Scientist: How does a nanobody grip a surface that mixes exposed aromatic rings with charged side chains? The rings favor nonpolar cover, while the charges need water or a partner.

Colleague: That is the problem posed by this DUF4274 domain-containing protein from Cellvibrio. All the structures and binding changes here come from computer prediction, with no laboratory measurement.

Scientist: The target sequence is: MAKFRVSFWRKWFIKRHFFQWSLYKPEGFMPNKKLFLKLKHPAELHYLSEIYNWDDGSTVLEWVLESNLCSKATANLLFWRAAPDWYLKFDPNDLESCPVINRDGFRVIQKVLKKYKDNNFSEFQIEFDPAKEIEEITSKDRKWEVPNEMYEKLSGLKVV

The starting nanobody, our first parent, is: EVQLVESGGGLVQAGGSLGLSCSASGLIFRRYDMGWYRQAPGKQREFVARIFRGGLTDYADTVKGRFTISRDNAKNTVYLQMNSLKPEDTAVYYCSSHRYPMYEYWGQGTLVTVSS

Structure prediction before any mutation:
């Protein structure tokens, strides 16, 4: 399997600035977009997305999804990590029906779906197999359906 | 049904070492962050260590440098290696699993007693 390696120093930079800061930060600490914009390669956004602590809210992930460096694999990873089965019971046009602490996941889902509709992805192809991230869709009270394109296996380089 | 089963607790002298294990079933283990918490008699449950699904780790200041959390996704198991144990480490140790936005799952706990 062909691979793309994120260097030790780039992983260190990502971990230092975007991982676990919710546990050790002063109250009111916000993620630093200037430091986010120093991520210059799609594989770096993918690595950040793989390690991200979802308890830190959606702001950094929204920056990933807004970036022209975001690959389709990264967006698809974030879609499935948002646990869409859990959100199928909420109306996508009524965010307030979703508990406040969980709304960040729905915002990520909405941004992924918009990015797929706009087809505004980096041309750098990262491999991704959704089957490895999907839990079975079991929700019976559904307000929406997962689009078929979210199930498609994506070819590309394995980010390591 | 999700089950977390802790093992490896026991009595150990101060300065000694003990390894805890937690076996998980009923969930896709690689997708969950795993953690250890502890509760001493008469105290609130406190965070000890966490290992995220991506492999990154986080520790309470009181155990940093003495305890090591690790995971084996092939065995659906998280470990806590406890070294340089102190009487203050005496507690029931609980395994937890977490995946946003879902709620946490907890084990039944395993008792660690550190004698002076």
């Amino acid at each position: 399997m062909a691979k793309f390696r994120v260097s030790f120093w780039r992983k260190w930079f990502i971990k230092r600035h975007f991982f676990q800061w919710s546990l050790y930060k002063p109250e009111g600490f916000m993620p630093n977009k200037k430091l986010f914009l120093k991520l210059k390669h799609p594989a770096e956004l993918h690595y950040l997305s793989e390690i991200y602590n979802w308890d830190d809210g959606s702001t950094v992930l929204e920056w990933v999804l807004e970036s022209n460096l975001c690959s389709k694999a990264t967006a698809n990873l974030l879609f499935w990590r948002a646990a869409p089965d859990w959100y199928l019971k909420f109306d996508p046009n009524d965010l307030e029906s979703c508990p406040v602490i969980n709304r960040d996941g729905f915002r990520v889902i909405q941004k992924v779906l918009k990015k797929y509709k706009d087809n505004n992805f980096s041309e750098f192809q990262i491999e991704f197999d959704p089957a490895k991230e999907i839990e079975e869709i079991t929700s019976k009270d559904r307000k929406w359906e997962v689009p078929n394109e979210m199930y498609e296996k994506l070819s590309g380089l394995k980010v390591v | 049904e999700v089950q977390l089963v802790e093992s490896g607790g026991g009595l150990v002298q101060a300065g000694g070492s003990l390894g805890l294990s937690c076996s998980a079933s009923g969930l896709i283990f690689r997708r969950y962050d795993m953690g250890w918490y502890r509760q001493a008699p008469g105290k609130q449950r406190e965070f000890v260590a966490r290992i995220f699904r991506g492999g990154l780790t986080d520790y309470a200041d009181t155990v940093k440098g003495r305890f090591t959390i690790s995971r084996d996704n092939a065995k659906n198991t998280v470990y806590l290696q406890m070294n340089s144990l102190k009487p203050e480490d005496t507690a029931v140790y609980y395994c937890s699993s977490h995946r946003y936005p879902m709620y946490e799952y907890w084990g039944q706990g395993t008792l660690v007693t550190v004698s002076s």

Numbering runs sequentially along each chain, with no antibody scheme. What does Y103F do in the binder's CDR3 loop?

Colleague: Predicted affinity holds about level. Tyr103 has no consistent contact, while phenylalanine, lacking the hydroxyl, rests against target Ala83, Trp86 and Ile137. Those contacts bring no clear gain, so the parent stays.

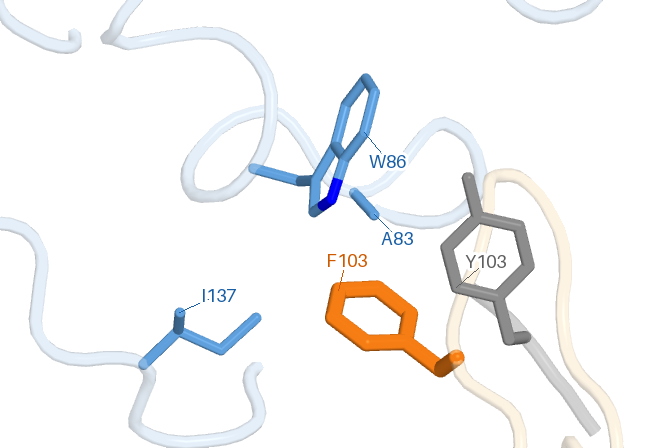
Y103F beside target Ala83, Trp86 and Ile137, with the old side chain gray, the new one orange and target residues blue. Dashes in these pictures mark polar contacts in a single prediction; the text counts only contacts that most of the models share.

Scientist: And R99G, in the same loop?

Colleague: Predicted affinity falls. Arg99 lies against target Glu135 and forms a salt bridge with it. Glycine offers neither charge nor reach, which may be why the mutant has no reliable placement on the target.

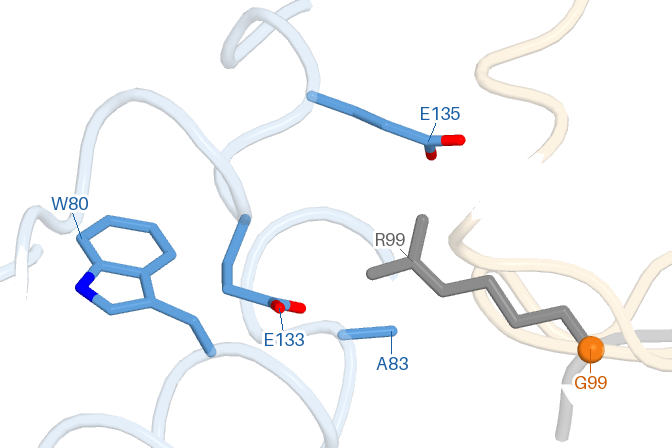
R99G overlaid on the parent's pose, near target Glu133 and Glu135.

Scientist: What about P101G?

Colleague: It comes out behind in the prediction. Pro101 nestles among target Ala83, Trp86, Tyr87 and Asn102, and its backbone hydrogen-bonds to that asparagine. The mutant's pose is uncertain, but glycine probably both empties this niche and loosens the loop.

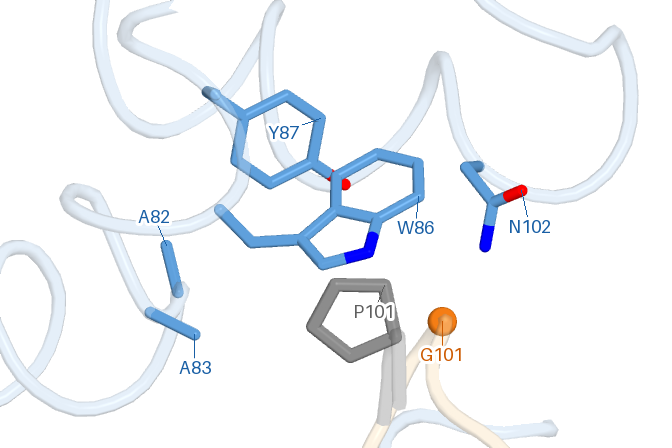
P101G overlaid on the parent's pose, near target Trp86, Tyr87 and Asn102.

Scientist: Suppose P101V is paired with a CDR1 substitution, as I28L/P101V.

Colleague: The pair lowers predicted affinity. Ile28 touches target Glu135 in the parent, but neither new residue can be placed with confidence. Valine is nonpolar yet lacks proline's backbone constraint, a possible cause that I can't separate from the change at 28.

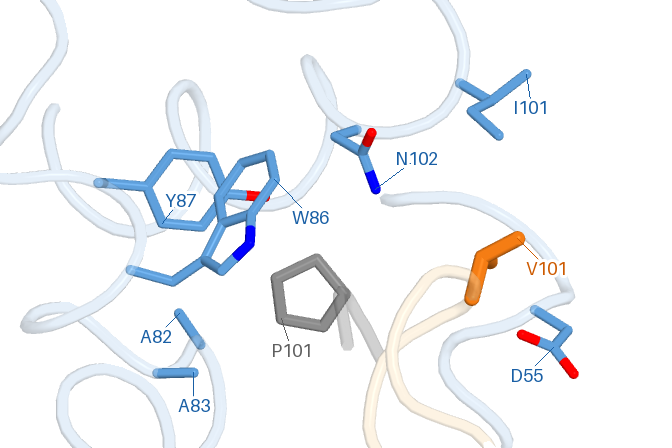
P101V overlaid on the parent's pose, near target Ala83, Trp86 and Tyr87.

Scientist: How does R30L/L56Y fare, across CDR1 and CDR2?

Colleague: It falls behind in the prediction. Arg30 only grazes target Lys132, as Leu56 does target Gln20. With no dependable pose for the mutant, such faint contacts don't explain the loss.

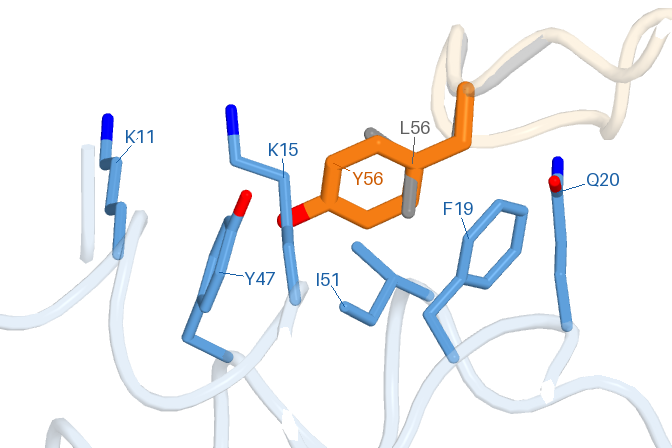
L56Y overlaid on the parent's pose, near target Lys15, Phe19 and Gln20.

Scientist: Would an aromatic ring do at 99, with R99Y?

Colleague: Predicted affinity drops, and the docking is uncertain. Tyrosine has bulk and can donate a hydrogen bond, but it cannot form arginine's salt bridge with target Glu135. Together with the glycine result, that suggests the charge matters.

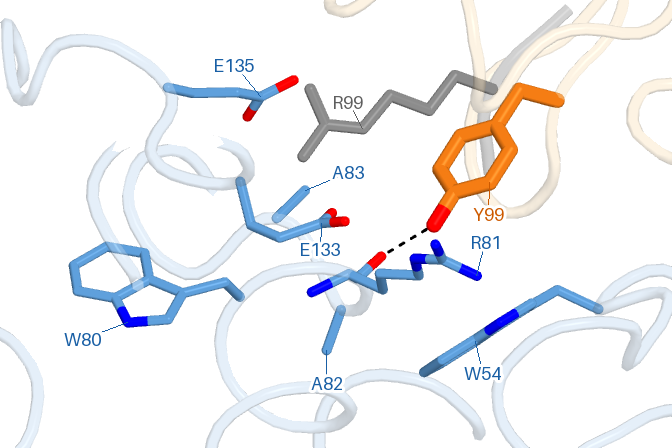
R99Y near target Arg81, Glu133 and Glu135.

Scientist: And two rings together, R99Y/P101F?

Colleague: The prediction puts that behind the parent too, without a trustworthy pose. It gives up both the bridge to target Glu135 and the proline beside target Trp86 and Tyr87. R99Y is unfavorable alone, so this says little about phenylalanine.

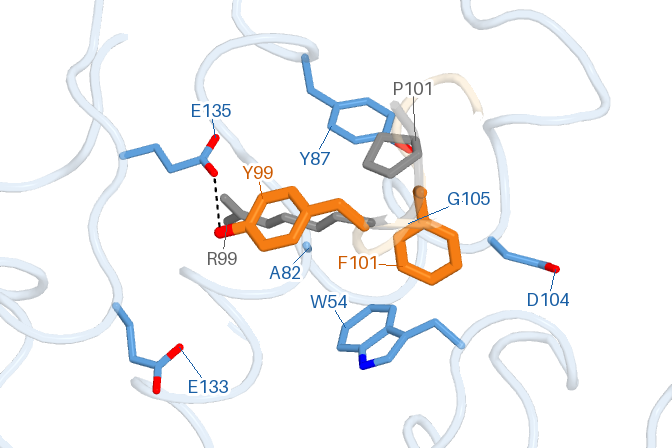
R99Y/P101F near target Trp54, Tyr87 and Glu135.

Scientist: What happens on either side of the proline, with Y100W/M102V?

Colleague: Predicted affinity rises sharply, and this becomes the parent. Tyr100 sits against target Trp54, Asn102 and Gly105, hydrogen-bonding to the backbone of the latter two. Trp100 loses those bonds but keeps the packing, extends it to target Ala82 and Asp104, and hydrogen-bonds to target Tyr87. Val102 touches target Trp86, as methionine does.

Elsewhere, binder Arg53 gains a salt bridge to target Glu133, while Ile28 and Tyr32 loosen from target Glu135 and Pro101 leaves target Ala83. The larger indole plausibly fills its hollow better, though valine may share the credit.

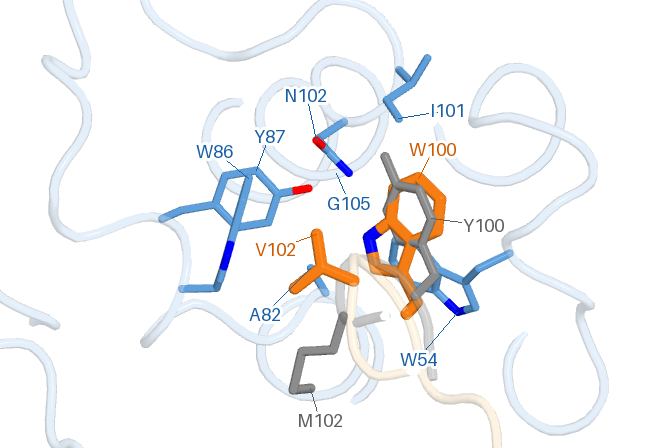
Y100W/M102V among target Trp54, Ala82, Trp86, Tyr87 and Asn102.

Scientist: On that parent, what does Y103G do?

Colleague: It comes out far behind in the prediction, with no settled pose. Tyr103 merely brushes target Trp86, too little to explain this. Since phenylalanine is tolerated in the starting design, the ring may help support the loop.

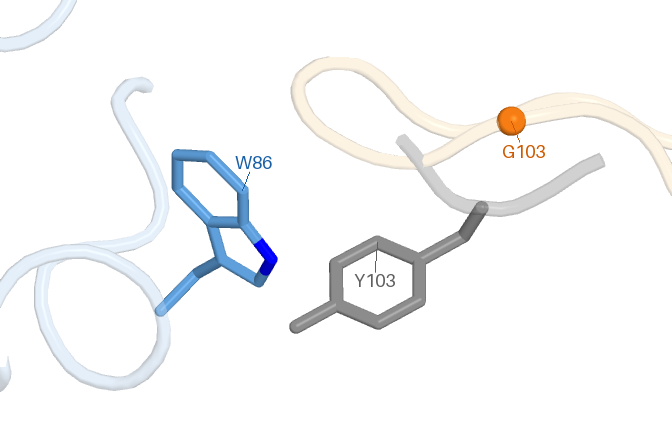
Y103G overlaid on the parent's pose, beside target Trp86.

Scientist: What if two arginines turn aromatic, in R30W/R53Y?

Colleague: Predicted affinity declines. Trp30 turns a glancing contact into packing on target Lys132 and Glu133. Tyr53 removes a like-charge pairing with target Arg81 and hydrogen-bonds to it and to the backbone of target Glu50 and Tyr52. But the salt bridge to Glu133 goes, and binder Arg31 loses backbone bonds to target Lys132 and Ile134 while nearing Arg81. These costs may outweigh the new contacts.

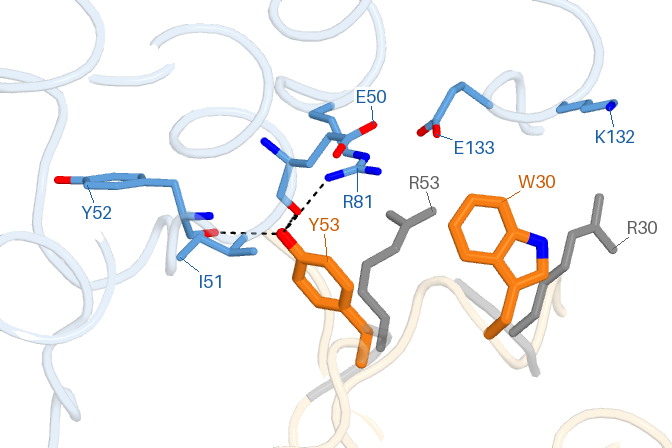
R30W/R53Y near target Glu50, Arg81, Lys132 and Glu133.

Scientist: How about W100S/P101F?

Colleague: Predicted affinity plunges. Of tryptophan's partners, Ser100 keeps only target Ala82. The pose shifts, and Phe101 leaves proline's place by target Trp86 and Tyr87 for target Trp54, Gly57, Asp104 and Gly105. A ring supplied from the neighboring position apparently cannot replace the original arrangement, despite new contacts elsewhere.

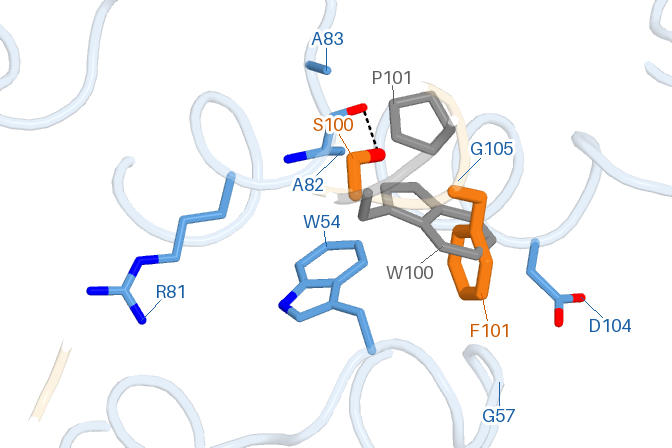
W100S/P101F near target Trp54, Ala82, Asp104 and Gly105.

Scientist: And R99K/P101F, which keeps the positive charge?

Colleague: That lands well behind in the prediction, and its placement is unresolved. Lysine could in principle pair with target Glu135, but the proline against target Trp86 and Tyr87 is also gone, so lysine itself can't be judged.

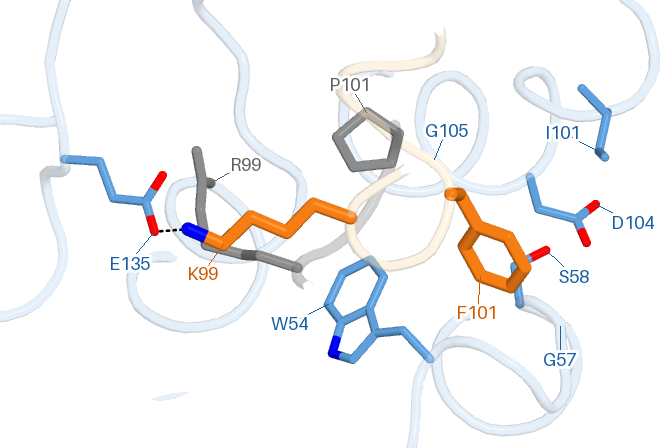
R99K/P101F near target Trp54, Asp104 and Glu135.

Scientist: What does reversing a CDR1 charge do, with R31D?

Colleague: Predicted affinity falls steeply. Arg31 hydrogen-bonds to the backbone of target Lys132, Glu133 and Ile134 and lies along Glu133 through Glu135. No convincing pose emerges for aspartate, whose negative charge is probably repelled by those glutamates.

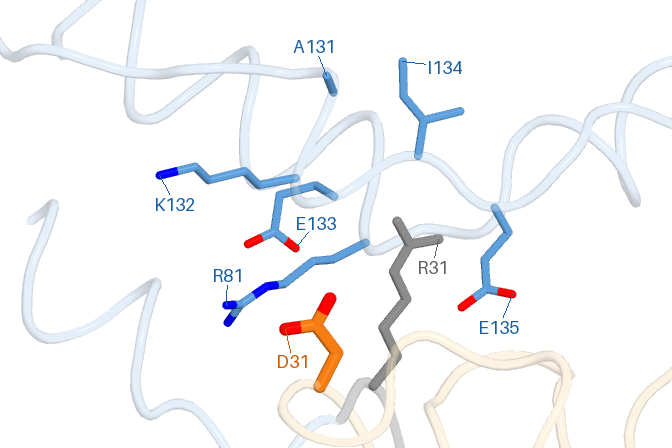
R31D near target Lys132, Glu133, Ile134 and Glu135.

Scientist: And Y32E/P101V?

Colleague: The loss in predicted affinity is large. Tyr32 only skims target Glu135, but glutamate could bring like charges together there, while valine removes the proline that fits target Trp86 and Tyr87. The pose is unreliable, and either substitution could be responsible.

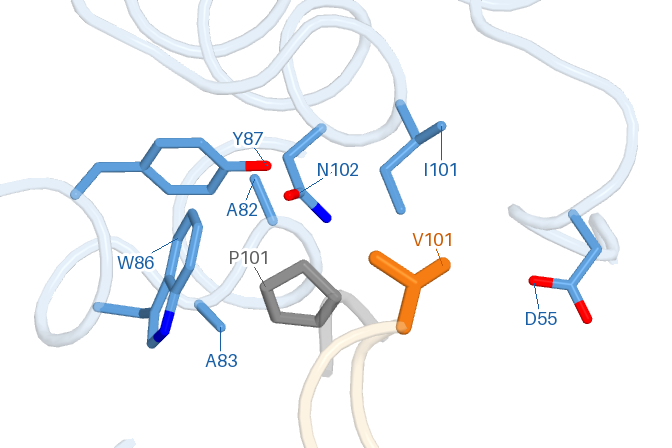
P101V overlaid on the parent's pose, near target Trp86, Tyr87 and Asn102.

Scientist: What about R30Q/P101I?

Colleague: It trails the parent badly in the prediction, again without a clear pose. Arg30 hardly meets target Lys132, so I suspect the branched isoleucine fits poorly in proline's niche, though the pair can't prove it.

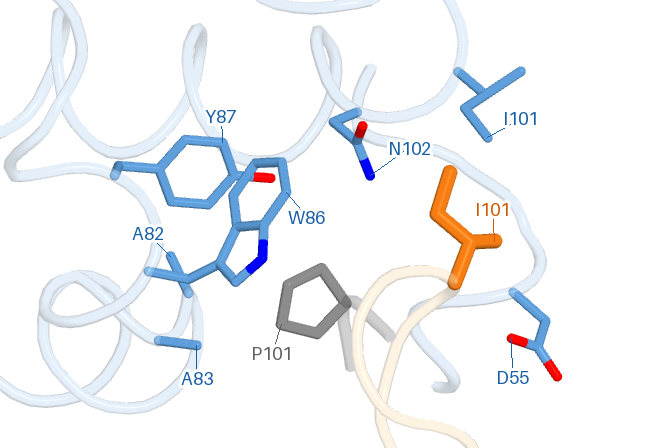
P101I near target Ala83, Trp86 and Tyr87.

Scientist: Over in CDR2, what does D58Y do?

Colleague: It comes out ahead in the prediction and is carried forward. Asp58 rests on target Leu23, a poor match for a charge, whereas Tyr58 lies against target Trp21 and Tyr24. Binder framework residue Phe47 joins those same rings, and Arg30 gains a hydrogen bond to the backbone of target Lys132. The aromatic cluster likely buries more nonpolar surface.

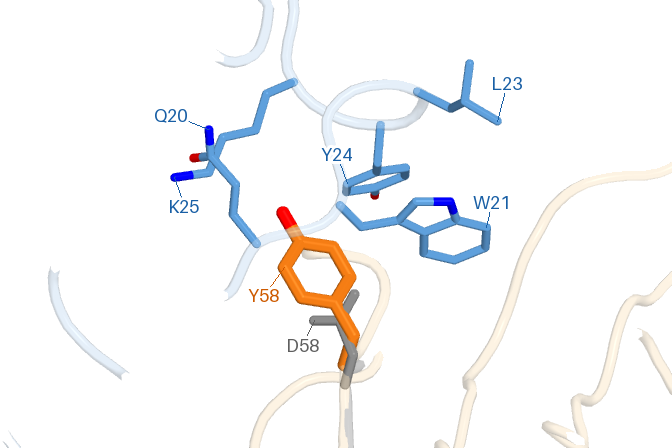
D58Y beside target Trp21, Leu23 and Tyr24.

Scientist: With Tyr58 in place, how does R31L/G54S fare?

Colleague: Predicted affinity rises, making this the parent. Leu31 gives up arginine's bonds to the target backbone but lies against target Glu133 and Glu135. Ser54 reaches target Ile51, where glycine has no stable contact. Binder Ile28 also packs against target Glu135 and bonds to it through the backbone, and Arg30 settles on target Lys132.

I can't divide the credit, but position 31 evidently needs no positive charge here. That fits aspartate's trouble being its negative one.

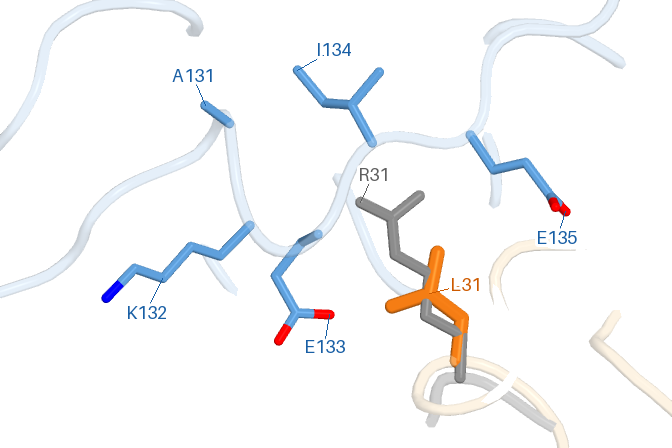
R31L beside target Glu133, Ile134 and Glu135.

Scientist: And enlarging that serine, with S54Y?

Colleague: Predicted affinity goes down. Tyr54 keeps serine's contact with target Ile51, adds target Tyr47 and Glu50, and hydrogen-bonds to the glutamate. Yet binder Tyr103 loses target Ile137. The bulky ring may nudge the binder out of register, though the contacts don't settle it.

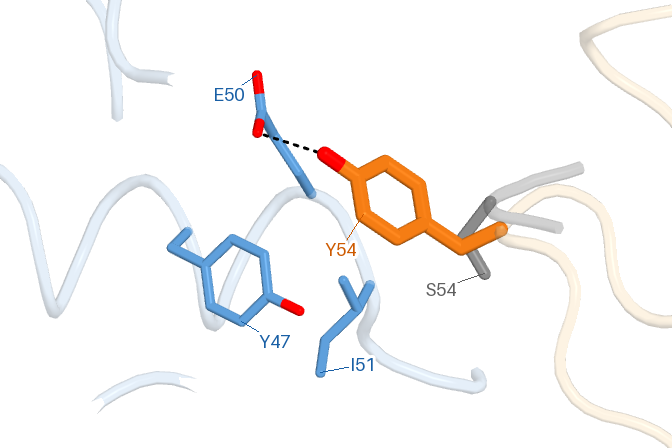
S54Y beside target Tyr47, Glu50 and Ile51.

Scientist: So which design is best overall?

Colleague: The one carrying R31L/G54S/D58Y/Y100W/M102V. It comes out far ahead of the start in the prediction, with a confidently modelled interface.

Its sequence is: EVQLVESGGGLVQAGGSLGLSCSASGLIFRLYDMGWYRQAPGKQREFVARIFRSGLTYYADTVKGRFTISRDNAKNTVYLQMNSLKPEDTAVYYCSSHRWPVYEYWGQGTLVTVSS

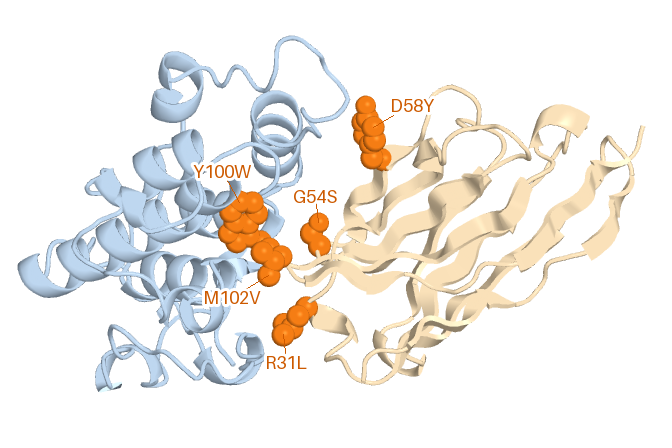
The final complex, with the target pale blue, the binder pale orange and side chains that differ from the start as orange spheres.

Scientist: What does this target want from a binder?

Colleague: In CDR3, the predictions favor Arg99 paired with target Glu135, a large aromatic at 100 between target Trp54 and Tyr87, and Pro101 and Val102 against target Trp86, with a ring kept at 103. They also favor aromatic cover for target Trp21 and Tyr24, supplied by binder Phe47 and Tyr58. Binder Arg53 and Arg50 bridge to target Glu133 and Asp55 respectively, although Arg50 is untested. Leucine suits binder position 31, and a small side chain suits 54.

The predictions argue against acids facing target Glu133 and Glu135, glycine at 99, 101 or 103, and tyrosine at 54 or 99. Every mutant lacking Pro101 loses predicted affinity, though only the glycine is tested alone. Added contacts are not enough when they come at the expense of an existing fit.